Nanobody Mutations on a Tryptophan-Centered Helical Site

A tryptophan on a helix was the most distinctive feature of this binding site, offering a broad aromatic surface with a lysine close by. It belonged to the target, a HEAT repeat domain-containing protein from Pseudomonadota. The binder was a nanobody, whose three variable loops are called CDR1, CDR2 and CDR3. Every structure here was modelled, and every "stronger" or "weaker" came from computed interface scores, not from affinities measured in a laboratory.

Target sequence: MYNKFDTCISDFSHESEPGDYWYDCAILESTKILKQFDNNDWDLLLKQLNSKPVFWQKRLVECLDDLHNPYELEIILDLINTDDDDLFITCVDSLRFLNLSSLDNLKKDWLLSKIETLLGKASPPVKRILEGLIVKIN
Starting nanobody sequence: QVQLQESGGGLVQAGGSLRLSCAASGSISSNDIFGWYRQAPGKEREFVAAINSIREANYADSVKGRFTISRDNAKNTVYLQMNSLKPEDTAVYYCAVYLSSGSNKSYWGQGTQVTVSS

Here is the predicted structure of the unmutated complex.
Amino acid sequence: MYNKFDTCISDFSHESEPGDYWYDCAILESTKILKQFDNNDWDLLLKQLNSKPVFWQKRLVECLDDLHNPYELEIILDLINTDDDDLFITCVDSLRFLNLSSLDNLKKDWLLSKIETLLGKASPPVKRILEGLIVKIN
Amino acid sequence: QVQLQESGGGLVQAGGSLRLSCAASGSISSNDIFGWYRQAPGKEREFVAAINSIREANYADSVKGRFTISRDNAKNTVYLQMNSLKPEDTAVYYCAVYLSSGSNKSYWGQGTQVTVSS
């Protein structure tokens, strides 16, 4: 199932904003493939994760949004370690809705410090996303 | 398991400089974060600076512009260059590392004393 998923989202990984077909249709099909992943598929995804382009990583995070499985948090905490602001904000948006009660304090302090540097230049919608995570981890 | 050893602490006059080092031994993940914290007598431990595996650095407002965090990934060593030191910087400085893979856990050094005299 991993190769099928990879093929599906690769078609939408050429740019930051893939357009309406992704958000209305293709994301649903890609998420259905993720729901069929066995442990070997997840292990392969985790092994390949950091070799993938940033736009591929963004599509993956967008697919994880309603999955509610143990891999979602692990993947997002891995990918949030990025210098790409758009991917970082996409990861923050997802983290706001996850259980972070066991998150390590150094990781929390890192996130809070980076969020503070981004707040000054954030648009109102992005600022709302960033502030949402501040409230959740404080 | 990871063990951390700080060095480079000491006594310095206000306006002076010190460089702290922290060497990590053991297995380090590819998505680690090194951090420096400090604790003054009678105060809570506070965040100073952190640097991730891609060398993105973040600082507390109180040290921004005076302190620089850096890392040598080949040696698993993090540094804190402290310039323009003030008496308010007097504290025990602790090194920490966060490992994302495995246990989502931080490991801490024993601390090194920094004392800034006026």

Residues were numbered sequentially along each chain, not by an antibody scheme. The tryptophan was target Trp110. In the starting model, binder Ala50, Asn52, Glu56 and Asn58 of CDR2 and Ile33 of CDR1 all lay against it. Glu56 also formed a salt bridge with target Lys114. Binder Ile54 reached target Thr82 and Asp83, while Tyr98 and Ser106 of CDR3 met the loop around target Asp104. This design was the first current lead, and each candidate was compared with the lead of its moment.

1. The first candidate carried one CDR3 mutation, S100V. Predicted binding was weaker, so the current lead stayed as it was. Ser100 had made no lasting contact with the target, whereas Val100 rested against target Leu77 and Asp78. The contacts do not explain the loss: the valine gained a neighbor, yet the candidate still fell behind.

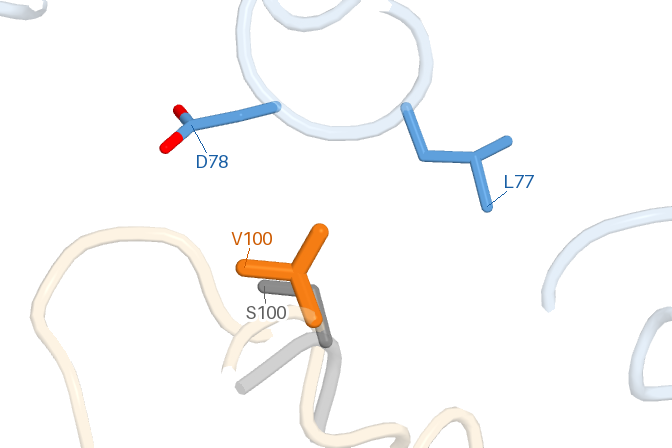
Close-up of S100V near target Leu77 and Asp78, with the old side chain in gray, the new one in orange and the target's residues in blue. Here and below, any dashes link polar atoms that lie close in one sampled model; only those that persist from model to model count as bonds in the text.

2. Three neighboring CDR2 mutations came next: E56D, A57T and N58K. Together they left predicted binding reduced, and the lead was kept. Asp56 preserved the salt bridge with target Lys114 and the contact with Trp110, but no longer lay along the lysine. Position 57 lost only a slight touch on Trp110. Lys58 held the same neighbors as Asn58: Trp110, Ser113 and Lys114. One plausible inference is that a second positive charge sat poorly beside Lys114, though the three mutations were not separated.

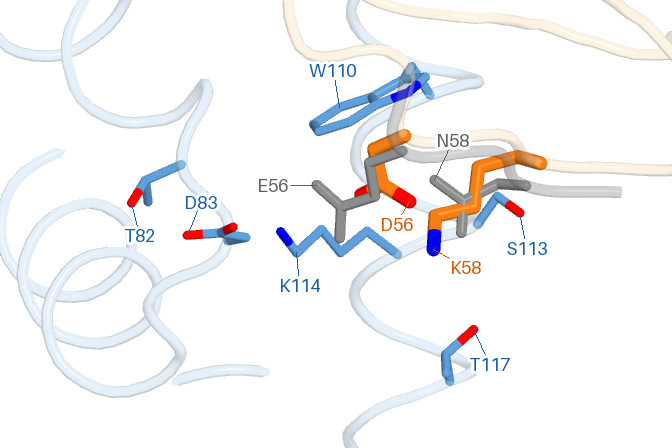
Close-up of N58K and E56D near target Trp110, Ser113 and Lys114.

3. The next candidate changed the same CDR2 position alone, with N58H. Predicted binding was stronger, and N58H was carried forward into the current lead. His58 contacted target Trp110, Ser113 and Lys114, just as Asn58 had, so the gain did not come from reaching a new residue. Perhaps the histidine ring, aromatic yet still polar, suited this mixed surface better than the smaller asparagine side chain.

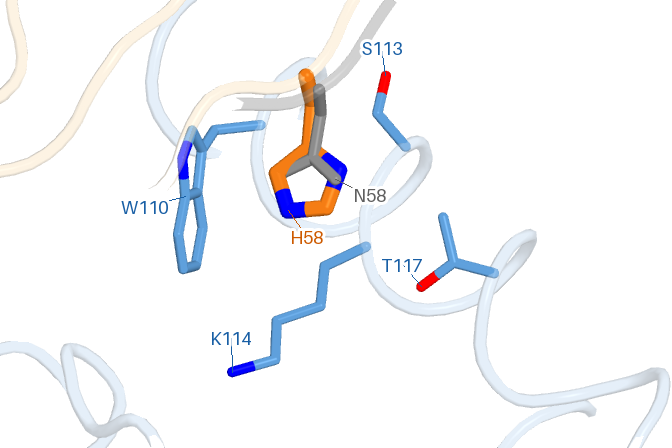
Close-up of N58H near target Trp110, Ser113 and Lys114.

4. In the middle of CDR2, N52L replaced a polar side chain with a greasy one. Much weaker predicted binding followed, and the lead did not change. Leu52 still lay against target Trp110, as Asn52 had. The damage appeared around it: binder Ile33 lost its contact with target Lys107, and Ile54 came away from Thr82 and Asp83. Swapping a polar group for a nonpolar one may have disturbed this part of the interface, since contact with the tryptophan alone was not enough.

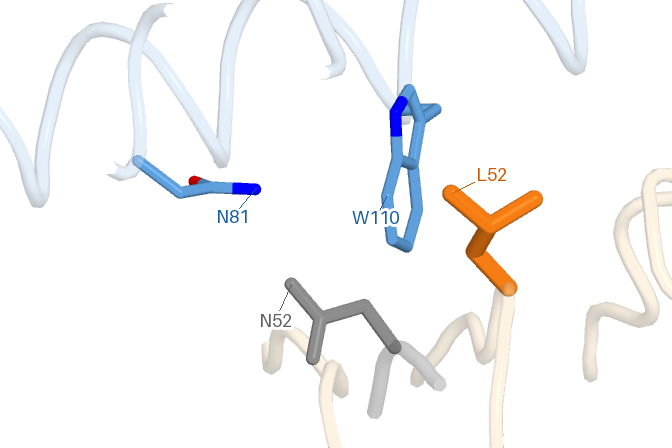
Close-up of N52L near target Asn81 and Trp110.

5. Two CDR3 mutations were then combined, S100V and N104G. This time predicted binding was improved, and both joined the current lead. Val100 again settled against target Leu77 and Asp78. Asn104 had only grazed Leu77, Ser102, Leu103 and Asp104, and Gly104 gave up those slight touches. Meanwhile, the backbone of binder Gly102 gained a hydrogen bond to target Glu74. Removing the bulk at 104 may have given the loop room to adjust. S100V alone had weakened the earlier lead, but that lead also lacked N58H, so the gain cannot be credited to either mutation.

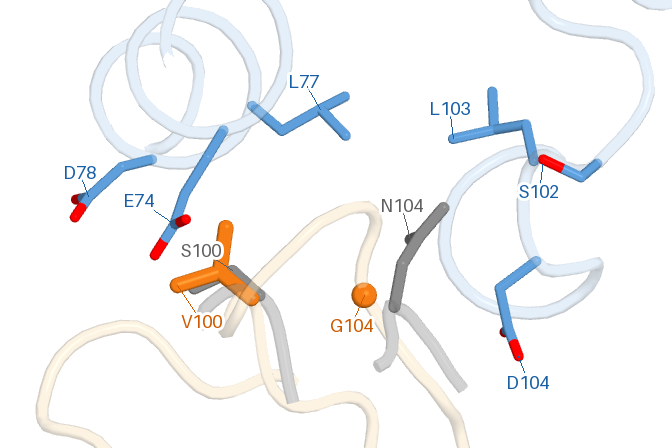
Close-up of S100V and N104G near target Glu74, Leu77, Asp78 and Asp104.

6. The middle of CDR3 was altered by S101L and G102A. Predicted binding was weaker for the pair, and neither was kept. Ser101 had made only a passing contact with target Glu74; Leu101 instead lay against target Asn39 and Tyr71. Ala102 lost the backbone hydrogen bond to Glu74, and binder Asn31 no longer rested against target Asp78. The added bulk may have pulled the loop out of its earlier arrangement, but which mutation mattered more is unknown.

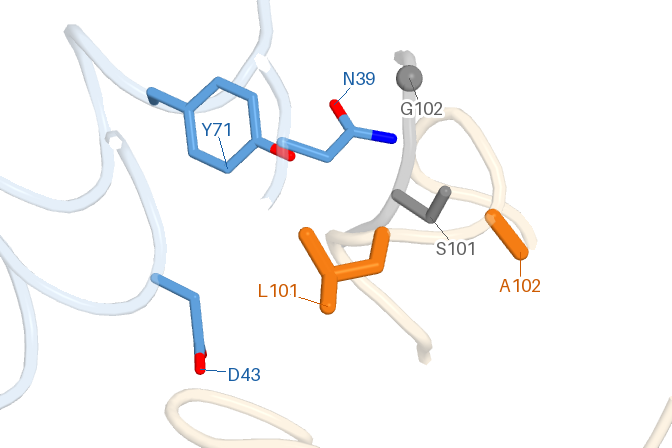
Close-up of S101L and G102A near target Asn39, Asp43 and Tyr71, with the old binder laid onto the new pose.

7. One mutation in CDR1 and one in CDR2, N31H and I54V, made up this candidate. It came out with reduced predicted binding, leaving the lead in place. Asn31 had hydrogen-bonded to target Asp78; His31 still lay beside Asp78 but directed its hydrogen bond to target Asn50. Val54 lost the contacts Ile54 had made with Thr82 and Asp83. Valine's smaller side chain probably fell short of that loop, although the share due to N31H was not isolated.

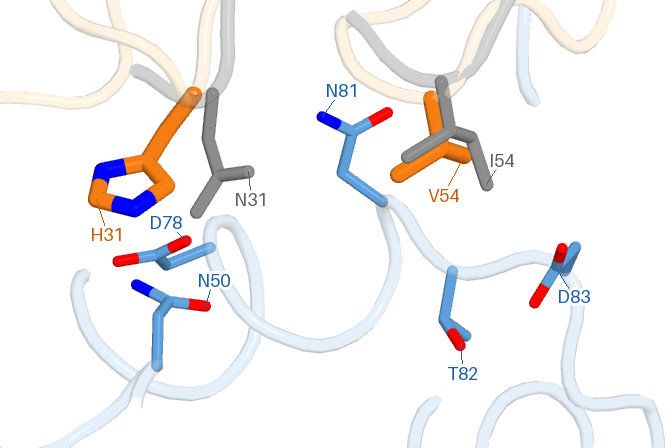
Close-up of N31H and I54V near target Asn50, Asp78, Thr82 and Asp83.

8. Three mutations were introduced together: N31Y and I33L in CDR1, and E56D in CDR2. Predicted binding was stronger, and all three entered the current lead. Tyr31 gave up the contacts with target Asp78 and found no lasting replacement. Leu33 kept those of Ile33, with Leu106, Lys107 and Trp110. Asp56 retained the salt bridge to Lys114 and added a backbone hydrogen bond to Trp110. Nearby, unmutated Asp32 now hydrogen-bonded to target Asn81 and formed a salt bridge with Lys107, while the side chain of Ser103 hydrogen-bonded to the backbone of target Ser102. The new pairing of opposite charges at Lys107 may have helped, but no single mutation can claim the gain.

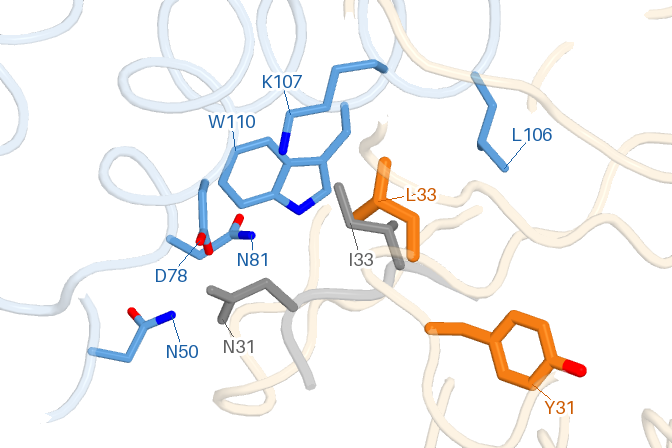
Close-up of I33L and N31Y near target Asp78, Leu106, Lys107 and Trp110.

9. Both acidic positions were neutralized in the next candidate, by D32N in CDR1 and D56T in CDR2. That left predicted binding weaker, and the lead stood. Asn32 lost both the hydrogen bond to target Asn81 and the salt bridge to Lys107. Thr56 still met Trp110, but without the backbone hydrogen bond or the salt bridge to Lys114. The whole binder shifted, and Asn52 lost its own hydrogen bond to Asn81. Losing two negative charges opposite two lysines is a reasonable explanation, though the mutations were tested only as a pair.

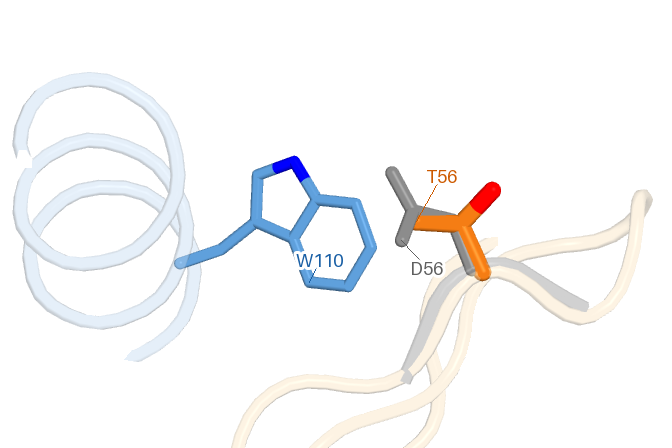
Close-up of D56T near target Trp110, with the old binder laid onto the new pose.

10. N52L returned, now joined by H58R, also in CDR2. Predicted binding was much weaker, and neither mutation was kept. In the lead, Asn52 hydrogen-bonded to target Asn81 and lay against Asn81 and Trp110, while His58 touched Trp110, Ser113 and Lys114. The model gave no trustworthy placement for this candidate, so its new contacts cannot be read. Arginine would bring positive charge toward Lys114, a likely handicap, but N52L had already done great harm by itself on an earlier lead.

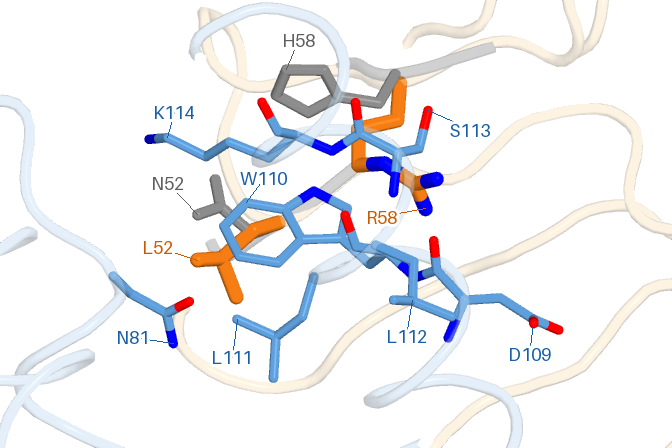
Close-up of H58R and N52L near target Asn81, Trp110, Ser113 and Lys114, with the variant laid onto the earlier design's pose.

11. This candidate spread its mutations across all three loops: L33M, Y59L and G104Y. Predicted binding was reduced, so the lead remained. Met33 kept contact with target Leu106, Lys107 and Trp110, and Leu59 kept a light touch on Ser113. Tyr104 gained the most, with hydrogen bonds to Glu74 and the backbone of Pro70, plus contact with Leu77. Yet Val100 lost Leu77, the backbone of Gly102 lost its hydrogen bond to Glu74, and Ile54 lost Asp83. The large tyrosine may have displaced its neighbors, costing more than it brought.

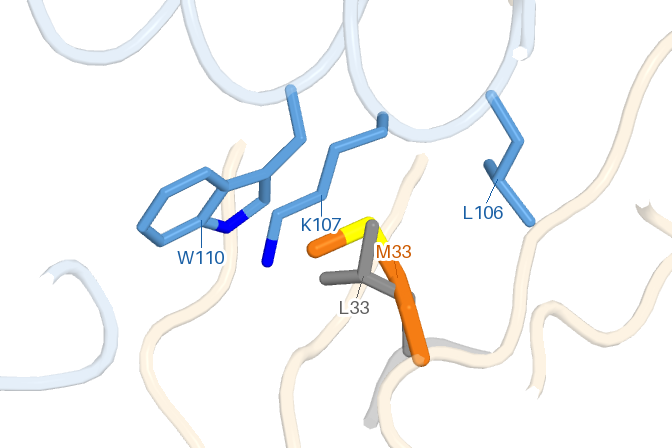
Close-up of L33M near target Leu106, Lys107 and Trp110.

12. N52Y and D56S in CDR2 were paired with S106Y in CDR3. Predicted binding was much weaker, and the lead was unchanged. All three replaced residues had been at work: Asn52 on target Asn81 and Trp110, Asp56 on Trp110 and Lys114, and Ser106 on Asp104 through hydrogen bonds. No reliable pose emerged to show what took their place. Serine at 56 could not supply the negative charge that had faced Lys114, which may be part of the cause.

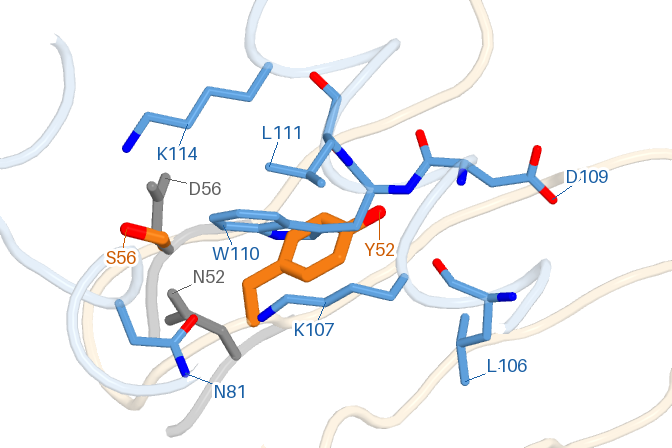
Close-up of N52Y and D56S near target Asn81, Trp110 and Lys114, with the variant laid onto the earlier design's pose.

13. A single CDR1 mutation, D32W, put a large aromatic side chain where an acid had been. Predicted binding was much weaker, and the lead held. Trp32 made no lasting contact, so the hydrogen bond to target Asn81 and the salt bridge to Lys107 both vanished. Asn52 also lost Asn81, and the backbone of Gly102 lost Glu74. Binder Tyr37 gained a hydrogen bond to the backbone of Asn105, evidently too little to compensate. Because this mutation stood alone, it gave the clearest sign that the negative charge at 32 mattered.

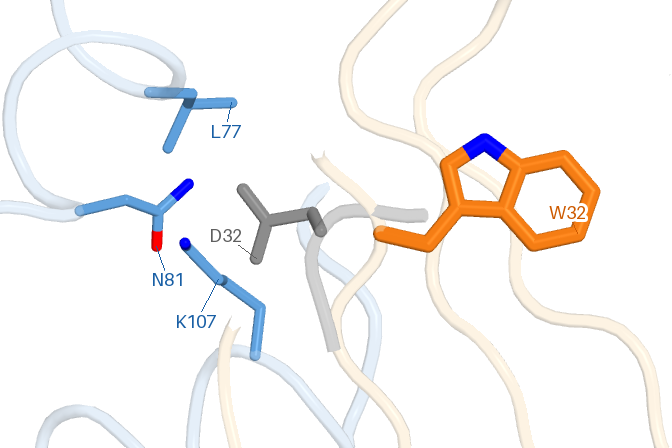
Close-up of D32W near target Leu77, Asn81 and Lys107.

14. D32N reappeared alongside two CDR3 mutations, A96I and S106K. The result was much weaker predicted binding, and none of the three was retained. Asp32 had bridged to target Lys107, Ala96 had lightly touched Leu106, and Ser106 had hydrogen-bonded to Asp104. With no dependable pose, the replacements' contacts are unknown. Loss of the charge at 32 probably contributed, but the shares of A96I and S106K cannot be told apart.

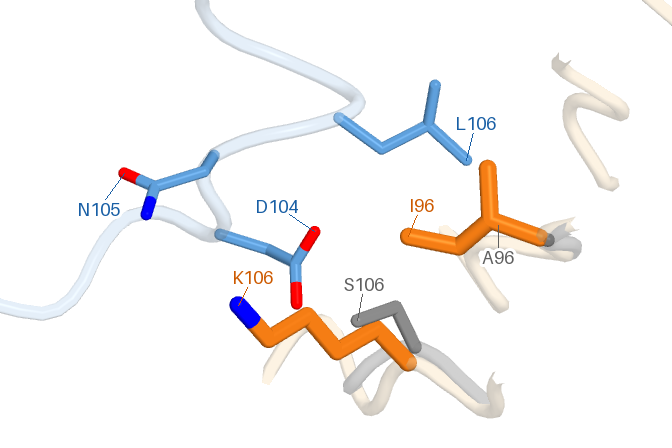
Close-up of S106K and A96I near target Asp104, Asn105 and Leu106, with the variant laid onto the earlier design's pose.

15. H58Y in CDR2 was combined with V100S in CDR3. Predicted binding was weaker, and the lead was not replaced. Tyr58 kept target Trp110, Ser113 and Lys114 and even added Thr117. Ser100, however, only brushed Glu74, where Val100 had lain against both Glu74 and Leu77. Binder Ser103 also lost its contacts with Ser102. Small, polar serine probably offered Leu77 less nonpolar surface than valine did, though the effect of H58Y was not isolated.

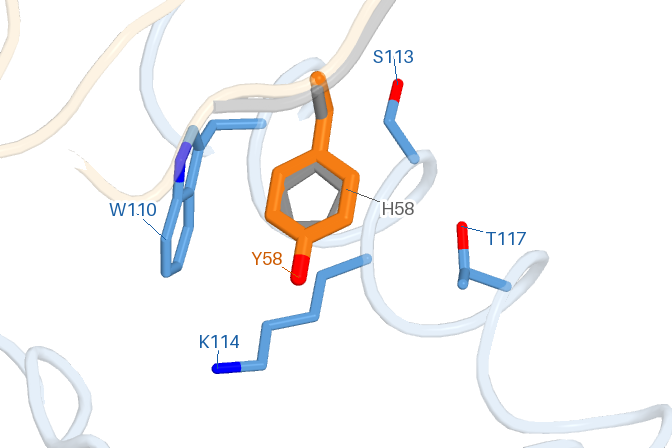
Close-up of H58Y near target Trp110, Ser113, Lys114 and Thr117.

The best design overall was therefore the lead set in the eighth trial, carrying N31Y, I33L, E56D, N58H, S100V and N104G. Its predicted binding was much stronger than that of the starting nanobody, and its modelled interface was confident.

Best nanobody sequence: QVQLQESGGGLVQAGGSLRLSCAASGSISSYDLFGWYRQAPGKEREFVAAINSIRDAHYADSVKGRFTISRDNAKNTVYLQMNSLKPEDTAVYYCAVYLVSGSGKSYWGQGTQVTVSS

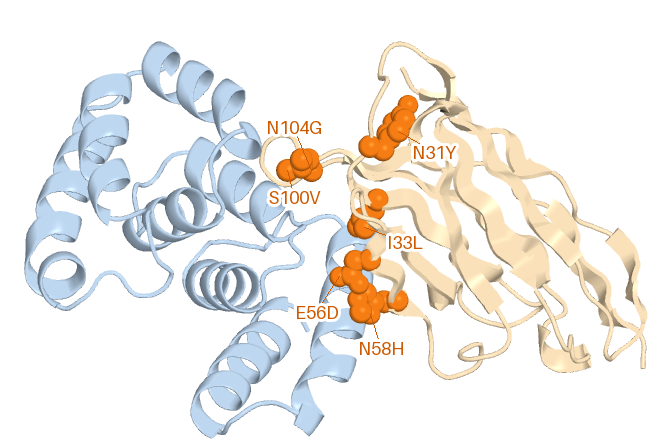
The whole complex, with the target in pale blue, the binder in pale orange and the side chains that differ from the start shown as orange spheres.

What this target wants from a binder, as far as the predictions go, is a polar and acidic frame around a nonpolar center. They favor an acid at binder position 32, facing target Lys107 and Asn81, and an acid at 56, facing Lys114 beside Trp110; the evidence at 32 is firmer, because D32W was tested alone. They favor asparagine at 52, where leucine alone was very costly, and histidine at 58, where lysine, arginine and tyrosine all appeared in weaker candidates, though always with other mutations. At 33, a nonpolar side chain suits Leu106 and Trp110, and leucine belongs to the best design. Isoleucine at 54 reaches Thr82 and Asp83. In CDR3, valine at 100 looks useful beside Leu77 when glycine sits at 104, but not by itself in the starting design. Glycine at 102 and serine at 106 are best left alone, with the caution that both were changed only in company. The things to avoid are added positive charge near Lys114, loss of the acid at 32, and bulk in CDR3 that gains one contact while dislodging others.